The target is translation initiation factor 1A from the Asgard group of archaea, a protein that helps ribosomes begin protein synthesis. The binder is a nanobody, with binding loops CDR1, CDR2 and CDR3, and residues are numbered sequentially along each chain.

Target sequence: MSPRRKDSSETETFRVRTPRRQDGEIFGIIIQMLGHDRVRVRCEDEEIRVGRIPGRMKKRVWMRVGDTVLVVPWAFQSDEKCDVVWRYRNNEIEWLKSRGILKMF

Starting nanobody: QVQLQESGGGLVQAGGSLRLSCAASGSIFSANRMGWYRQAPGKQRELVAAISSLGLTTYANSVKGRFTISRDNAANTVYLQMNSLKPEDTAVYYCNVKRINSSGERYQYWGQGTQVTVSS

A model of the two together, with the target as the first chain:
């Protein structure tokens, strides 16, 4: 029996990416997979956008409905389109919520 | 049923200021995103500014630093303070209110529009 246990002191060096607001980054939740590297995202600013998943991310990161992401609205059609730039894991989401950085939207 | 009433438009000289108001009435108690769009003759309607229910703001690049959006959630009212107005700001300004229900369905409502004319 050798279960791996973590306590909170082991995660204090743990670094979680936060939105770079000056770059237009906002939180989103994937609400639908659209195919062809596109997703529908319910965004923190309370818009729903079509998000483009860049090719480098789709090769390394599997995304699904319910995932919390960072997005950047496009400069053109900013209410309708965004790029997906990051996907969070569950422990990162818990950290963001505990710090009040991620709020319900 | 939601109704939106814009006010505050008019004619102003370049360099002047106007403040638009939009009051939502009816059964809307939890507006999500509220904002202002504008449409000049021969052009498509474009976003000017928007503000989320938590206060997150977005501005078109052409108005950053000159316009300020704010809202009063208790009054279901959104405001647009427009300073340093330019002739290119001339347009009909439309209030827009969006609501997303618990099922993820999006509803949106538009005001009738208020004319803003900036003379040189």

The site centers on the target's acidic run of Glu44, Asp45, Glu46 and Glu47, which leads from a loop into a strand, with Arg42, Ile48, Arg49 and Asp79 nearby. All structures here are modeled, and every verdict on binding is a prediction drawn from those models, not a measurement. Each variant edits the parent, the best nanobody so far, and the partners named for nanobody residues always belong to the target.

Problem: A variant has alanine in place of Ser53, a CDR2 residue that hydrogen-bonds to target Glu46 through both backbone and side chain. Where does it stand against the parent in predicted binding?

Solution: Far behind, with no reliable pose. Alanine lacks the hydroxyl, which probably helps anchor CDR2 on the carboxylate.

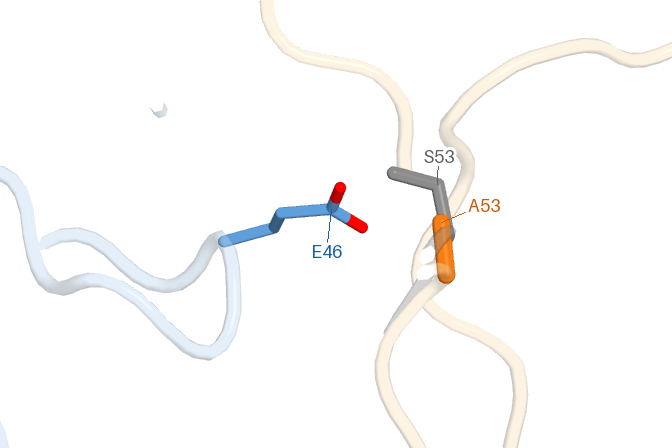
Alanine in place of Ser53 beside Glu46, with the old side chain gray, the new one orange and the target blue, as in all close-ups. In every panel, a dashed line is a polar contact in that particular model; the text goes by what most predictions agree on, which may be fewer bonds.

Problem: Take tyrosine in place of Arg33 (CDR1) and alanine in place of Leu54 (CDR2). Arg33 forms salt bridges with target Asp45, Glu47 and Asp79, while Leu54 grazes Met104. Is binding predicted to strengthen or weaken?

Solution: To weaken greatly, and the model finds no convincing placement. Losing a positive charge among acids is the likelier cause, though the edits are not separated.

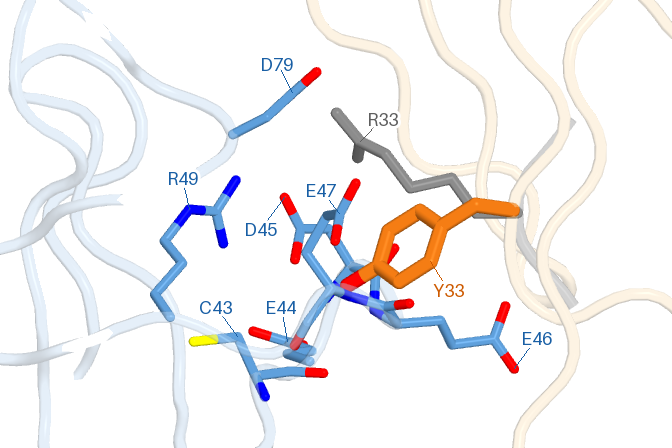
Tyrosine in place of Arg33, laid onto the parent's pose near target Asp45, Glu47 and Asp79.

Problem: Thr58 in CDR2 only brushes target Asp45. How does asparagine in its place change predicted affinity?

Solution: It probably raises it, and this variant becomes the parent. Asn58 hydrogen-bonds to target Ser78, suggesting that its amide reaches a partner threonine misses. Nanobody Leu47 also gains packing on Asp79 and Arg106 on Ile48, while Ile100 leaves Arg42.

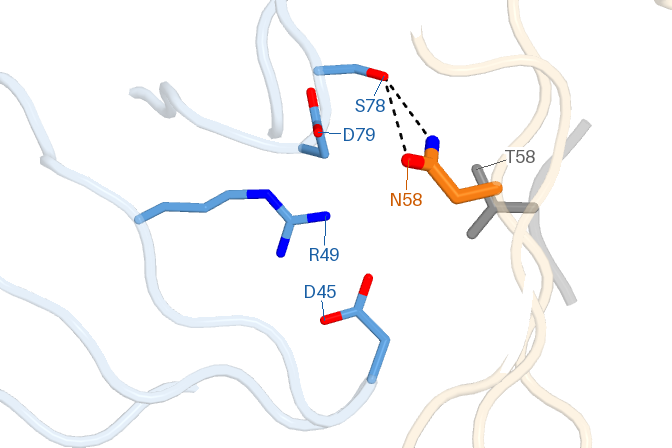
Asparagine in place of Thr58, with target Asp45, Ser78 and Asp79.

Problem: Where does glycine in place of Ser53, the hydrogen-bonding partner of target Glu46, put predicted binding?

Solution: Behind the parent. The backbone bond survives and nanobody Arg33 adds its own to Glu46, but the side-chain bond is gone. Again the hydroxyl seems to matter, although the contacts do not explain why alanine fares so much worse.

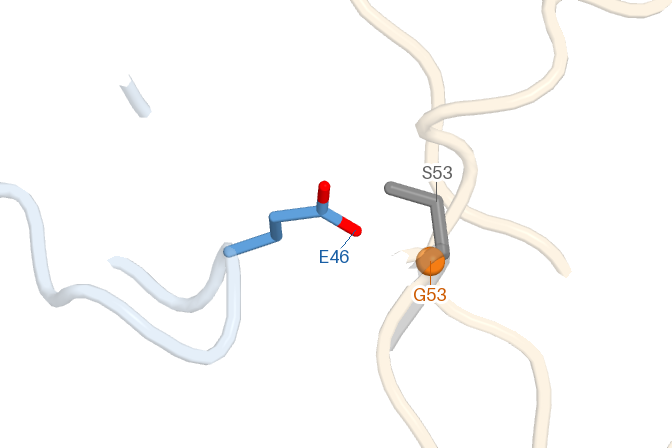
Glycine in place of Ser53, beside target Glu46.

Problem: Leu56 in CDR2 packs against target Glu44 and Asp45. Is tyrosine in its place predicted to strengthen or weaken binding?

Solution: To weaken it. Tyr56 keeps that packing and adds a hydrogen bond to Glu44, and nanobody Arg106 gains one to the Ile48 backbone. These contacts do not account for the decline; perhaps the ring fits less comfortably.

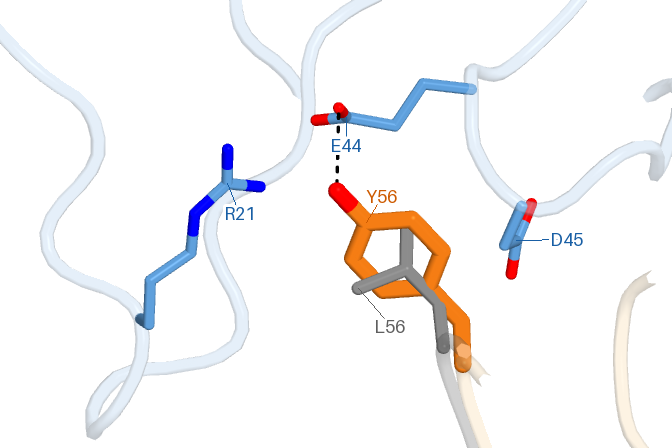
Tyrosine in place of Leu56, with target Arg21, Glu44 and Asp45.

Problem: Consider threonine in place of Asn58 and glutamine in place of Arg106 (CDR3). Asn58 bonds to target Ser78, and Arg106 pairs with Glu47 and packs on Ile48. What happens to predicted affinity?

Solution: It probably falls. Thr58 loses the Ser78 bond, and Gln106 offers only a hydrogen bond to Glu47. Undoing the earlier gain at position 58 could be explanation enough.

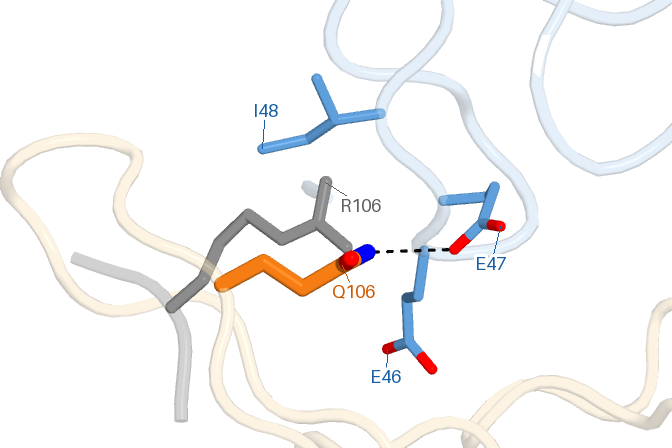
Glutamine in place of Arg106, with target Glu46, Glu47 and Ile48.

Problem: A variant has lysine in place of Arg33, which bridges to target Asp45 and Glu47, and threonine in place of Ser53, which bonds to Glu46. Where is it predicted to stand?

Solution: Far behind the parent, although Lys33 keeps the salt bridges and Thr53 keeps the hydrogen bonds and adds packing. Position 33 loses a bond to the Asp45 backbone, and nanobody Arg106 slips off Ile48. Such modest losses hardly explain the drop, so exact shape may matter at either edited position.

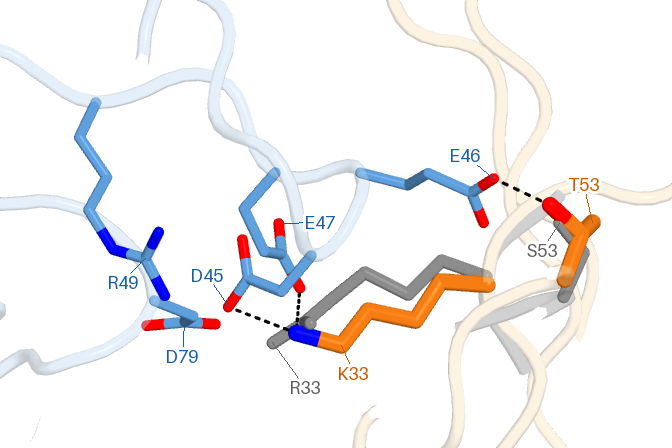
Lysine in place of Arg33 and threonine in place of Ser53, with target Asp45, Glu46 and Glu47.

Problem: Take phenylalanine in place of Arg33 and asparagine in place of Arg106. Both arginines form salt bridges with target Glu47. Is binding predicted to strengthen or weaken?

Solution: To weaken sharply, leaving no trustworthy pose. Removing both charges plausibly leaves the acidic run poorly matched, but neither edit can be singled out.

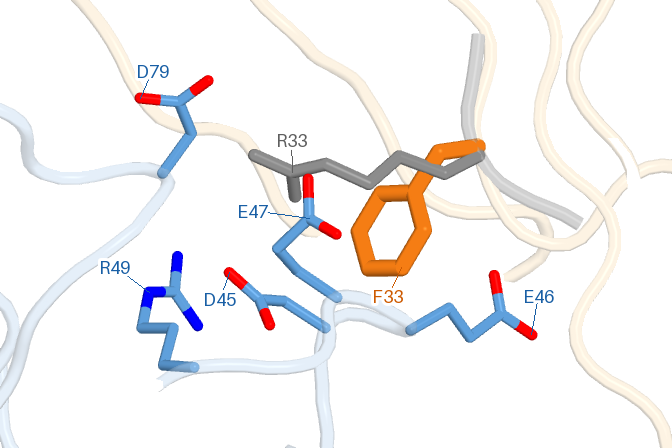
Phenylalanine in place of Arg33, laid onto the parent's pose near target Asp45, Glu46 and Glu47.

Problem: In CDR3, a variant has serine in place of Asn101, which has no lasting partner, and glutamine in place of Arg106, which contacts target Glu47 and Ile48. How does predicted affinity change?

Solution: It probably rises, and both edits pass into the parent. Ser101 has no steady partner either, Gln106 packs on Ile48, and nanobody Ile100 regains Arg42. Nanobody Arg33 loses its bonds to Asp45 but moves away from positively charged Arg49. The loops may settle better overall; the credit cannot be divided, but the salt bridge from position 106 appears dispensable.

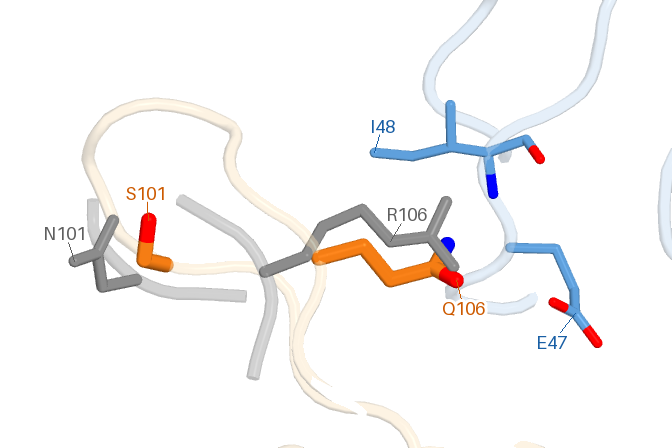
Glutamine in place of Arg106 and serine in place of Asn101, with target Glu47 and Ile48.

Problem: Asn32 in CDR1 now makes only glancing contact with target Glu46. Where does tyrosine in its place leave predicted binding?

Solution: About level with the parent, which is retained. Tyr32 also just skims Glu46, so this position seems peripheral.

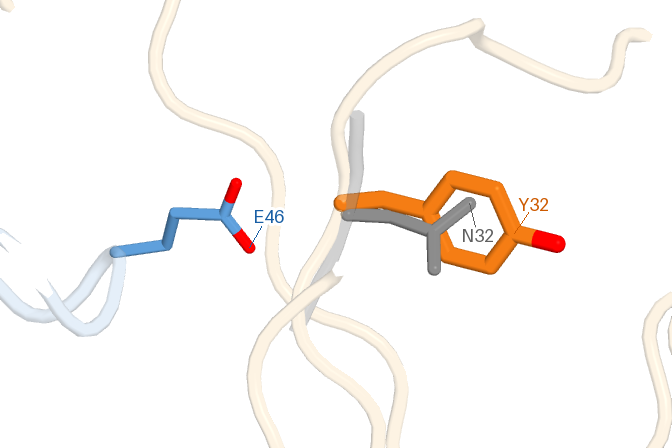
Tyrosine in place of Asn32, beside target Glu46.

Problem: Consider tyrosine in place of Lys98, a CDR3 residue bridging target Glu47 and Asp79, and asparagine in place of Gln106, which rests on Ile48. Is stronger or weaker binding predicted?

Solution: Much weaker, with no dependable pose. Losing the lysine's charge between acids is a natural suspect, although the shorter side chain at 106 may contribute.

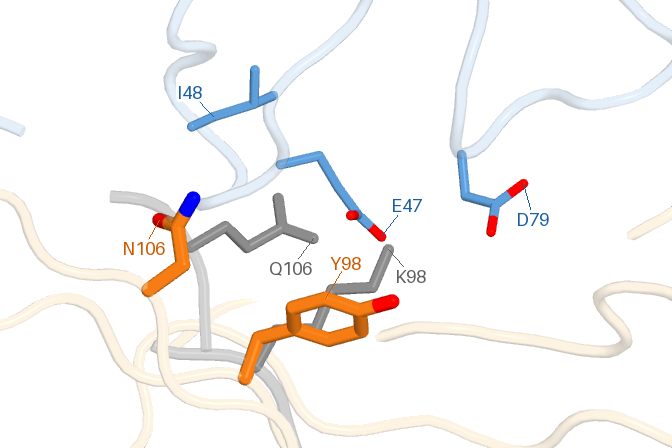
Tyrosine in place of Lys98 and asparagine in place of Gln106, laid onto the parent's pose near target Glu47, Ile48 and Asp79.

Problem: How does asparagine in place of Leu56, which lies against target Glu44 and Asp45, change predicted affinity?

Solution: It probably lowers it. Asn56 packs on Asp45 alone. With tyrosine also behind, leucine's particular size and nonpolar shape seem to suit this spot.

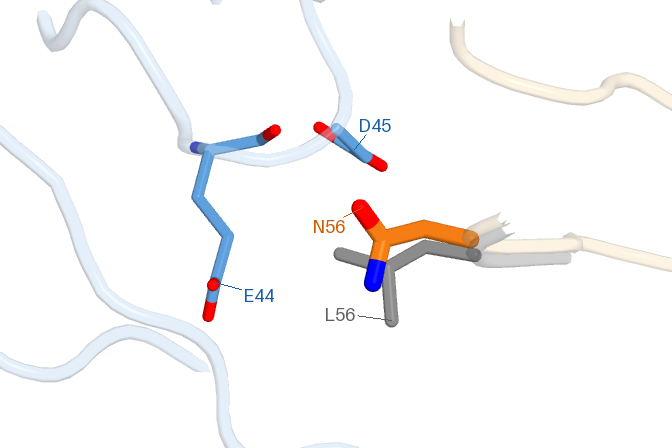
Asparagine in place of Leu56, with target Glu44 and Asp45.

Problem: A variant has threonine in place of Ser52 and arginine in place of Leu56, both in CDR2. Ser52 packs on target Asp45 and Glu46, and Leu56 on Glu44 and Asp45. Where is it predicted to stand?

Solution: Far behind the parent, and the model cannot place it with confidence. Either larger side chain might crowd the loop, so adding positive charge near acids is no guarantee of a gain.

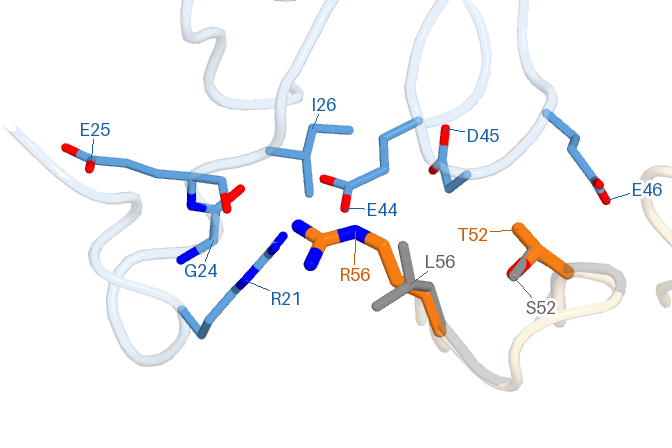
Arginine in place of Leu56 and threonine in place of Ser52, laid onto the parent's pose near target Arg21, Glu44, Asp45 and Glu46.

Problem: Take glutamine in place of Asn32, which grazes target Glu46, and aspartate in place of Asn58, which bonds to Ser78. Is binding predicted to strengthen or weaken?

Solution: To weaken. Gln32 packs on Glu46, while Asp58 keeps the Ser78 bond and pairs with Arg49 but sits close to Asp45. Nanobody Arg33 regains Asp45 yet nears Arg49, and Lys98 loses its bridge to Asp79. Repulsion between like charges may outweigh the gains.

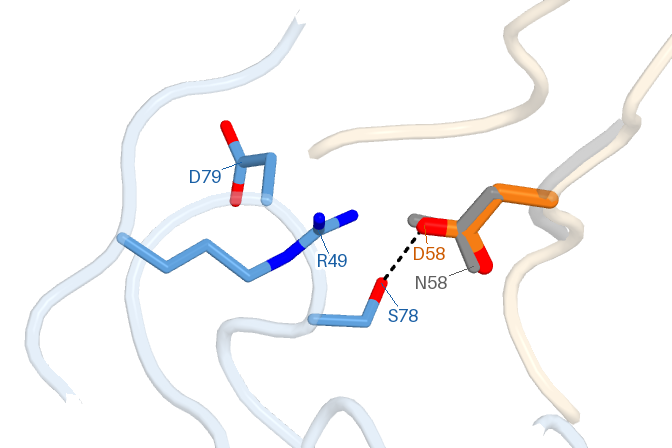
Aspartate in place of Asn58, with target Arg49, Ser78 and Asp79.

Problem: Consider glycine in place of Ser53, which bonds to target Glu46, and proline in place of Gly104, a CDR3 residue that brushes Ile48. What happens to predicted affinity?

Solution: It probably falls steeply. Pro104 packs on target Ile31, but Gly53 again retains only the backbone bond. The drop exceeds that for glycine alone in an earlier parent, so proline's rigidity may add a cost.

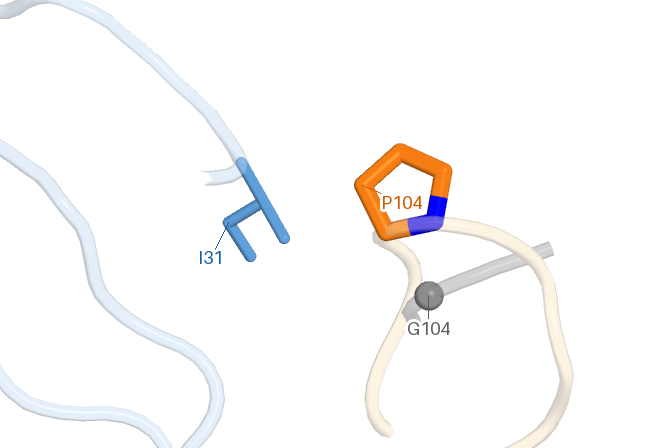
Proline in place of Gly104, beside target Ile31.

Problem: A variant has lysine in place of Leu54, now without a steady partner, and asparagine in place of Gly104, which skims target Ile48. Where is it predicted to stand?

Solution: Ahead, and it becomes the parent. Lys54 hydrogen-bonds to the backbone of target Met104, while nanobody Asn104 packs on Ile31 and bonds to Arg42. Nanobody Ser101 adds a backbone bond to Arg42, and Ile100 gains packing on Glu47. Both edits seem to extend the interface at its edges, and either could carry the gain.

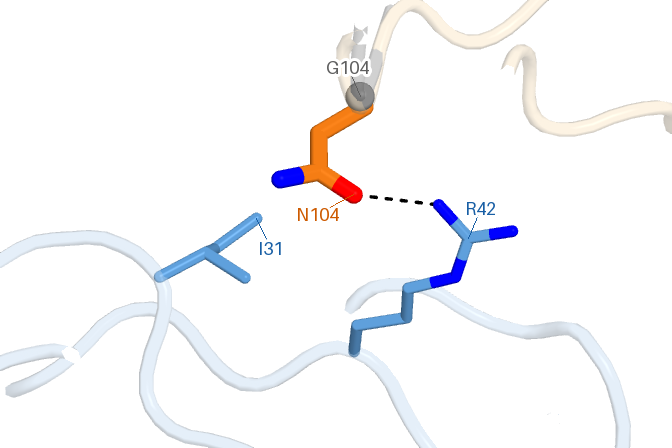
Asparagine in place of Gly104, with target Ile31 and Arg42.

Problem: Take phenylalanine in place of Arg33, which packs on target Glu46 and pairs with Glu47, and arginine in place of Lys98, which bridges Glu47 and Asp79. Is stronger or weaker binding predicted?

Solution: Far weaker, and no credible pose emerges. Position 98 stays positive, so suspicion falls on the loss of Arg33, though a bulkier arginine at 98 could also hurt.

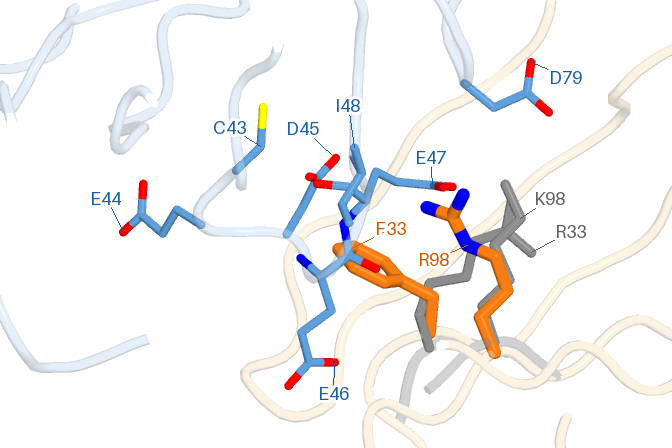
Phenylalanine in place of Arg33 and arginine in place of Lys98, laid onto the parent's pose near target Glu46, Glu47 and Asp79.

Problem: Lys54 bonds to the backbone of target Met104. How does arginine in its place change predicted affinity?

Solution: It probably leaves it about the same, so the parent keeps lysine. Arg54 preserves the bond and adds packing on target Lys103, suggesting that either long, basic side chain serves.

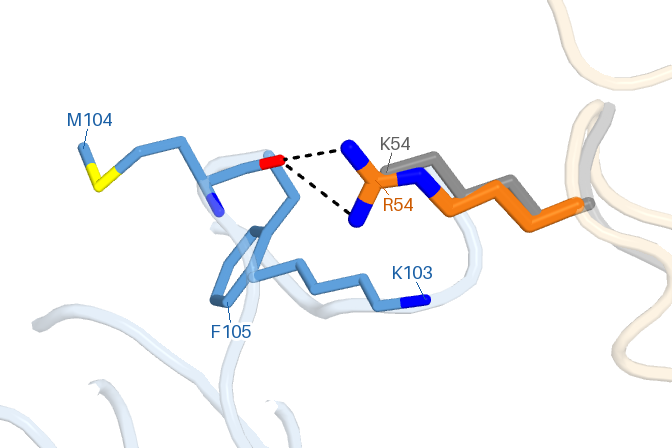
Arginine in place of Lys54, with target Lys103, Met104 and Phe105.

Problem: A variant has glutamate in place of Leu56, which packs on target Glu44 and Asp45, and arginine in place of Ser102, a CDR3 residue grazing Arg42. Where is it predicted to stand?

Solution: Behind the parent. Glu56 still packs on Asp45 but brings negative charge near Glu44, and Arg102 finds no steady partner. Nanobody Ser101 loses its bond to Arg42, and Ile100 its packing on Glu47. Charge repulsion and a disturbed CDR3 may both contribute.

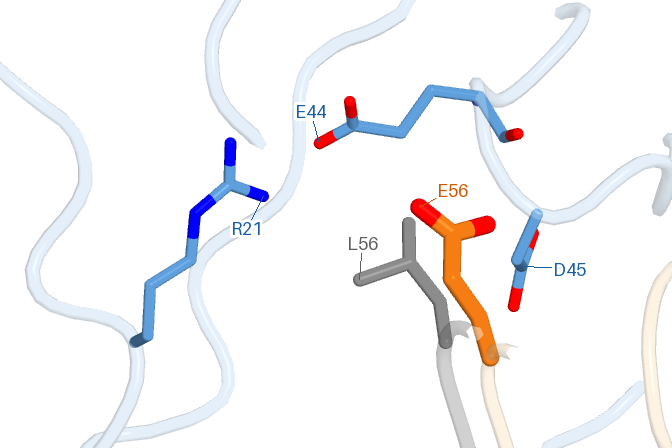
Glutamate in place of Leu56, with target Arg21, Glu44 and Asp45.

The best design overall carries Lys54, Asn58, Ser101, Asn104 and Gln106. It has a confidently modeled interface and is predicted to bind far better than the starting nanobody.

Final nanobody: QVQLQESGGGLVQAGGSLRLSCAASGSIFSANRMGWYRQAPGKQRELVAAISSKGLTNYANSVKGRFTISRDNAANTVYLQMNSLKPEDTAVYYCNVKRISSSNEQYQYWGQGTQVTVSS

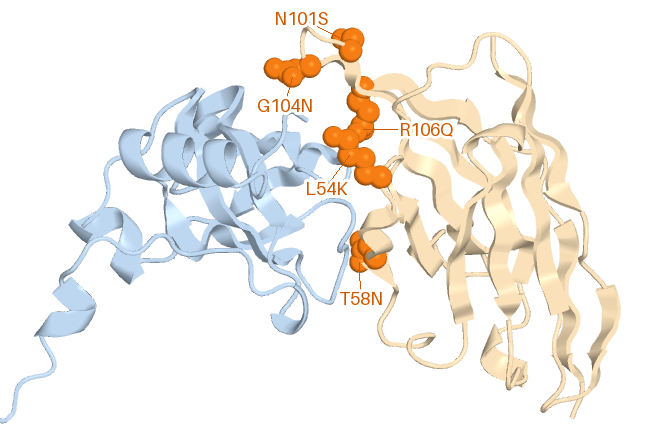
The whole final complex, with the target pale blue, the nanobody pale orange and side chains that differ from the start shown as orange spheres.

For this target, the predictions favor a closely fitted core against the acidic run. Nanobody Arg33 and Lys98 supply positive charge to Glu47, with Lys98 also reaching Asp79, which meets framework Tyr37 and Leu47 as well. Ser53 offers a small hydroxyl to Glu46, Ser52 and Leu56 lie on the Asp45 loop, and Ile100 provides nonpolar packing from Arg42 to Ile48.

Around that core, the models favor hydrogen-bonding side chains on the nanobody: a neutral amide at 58 for target Ser78, lysine or arginine at 54 for the Met104 backbone, and asparagine at 104 for Arg42. Position 32 accepts tyrosine, and 106 need not be charged.

The predictions argue against removing the hydroxyl at 53, replacing Leu56, or placing acids near target Glu44 and Asp45. Every variant altering Arg33 or Lys98 falls far behind, though always with a second edit, so both are best kept. Extra contacts alone do not ensure better predicted binding.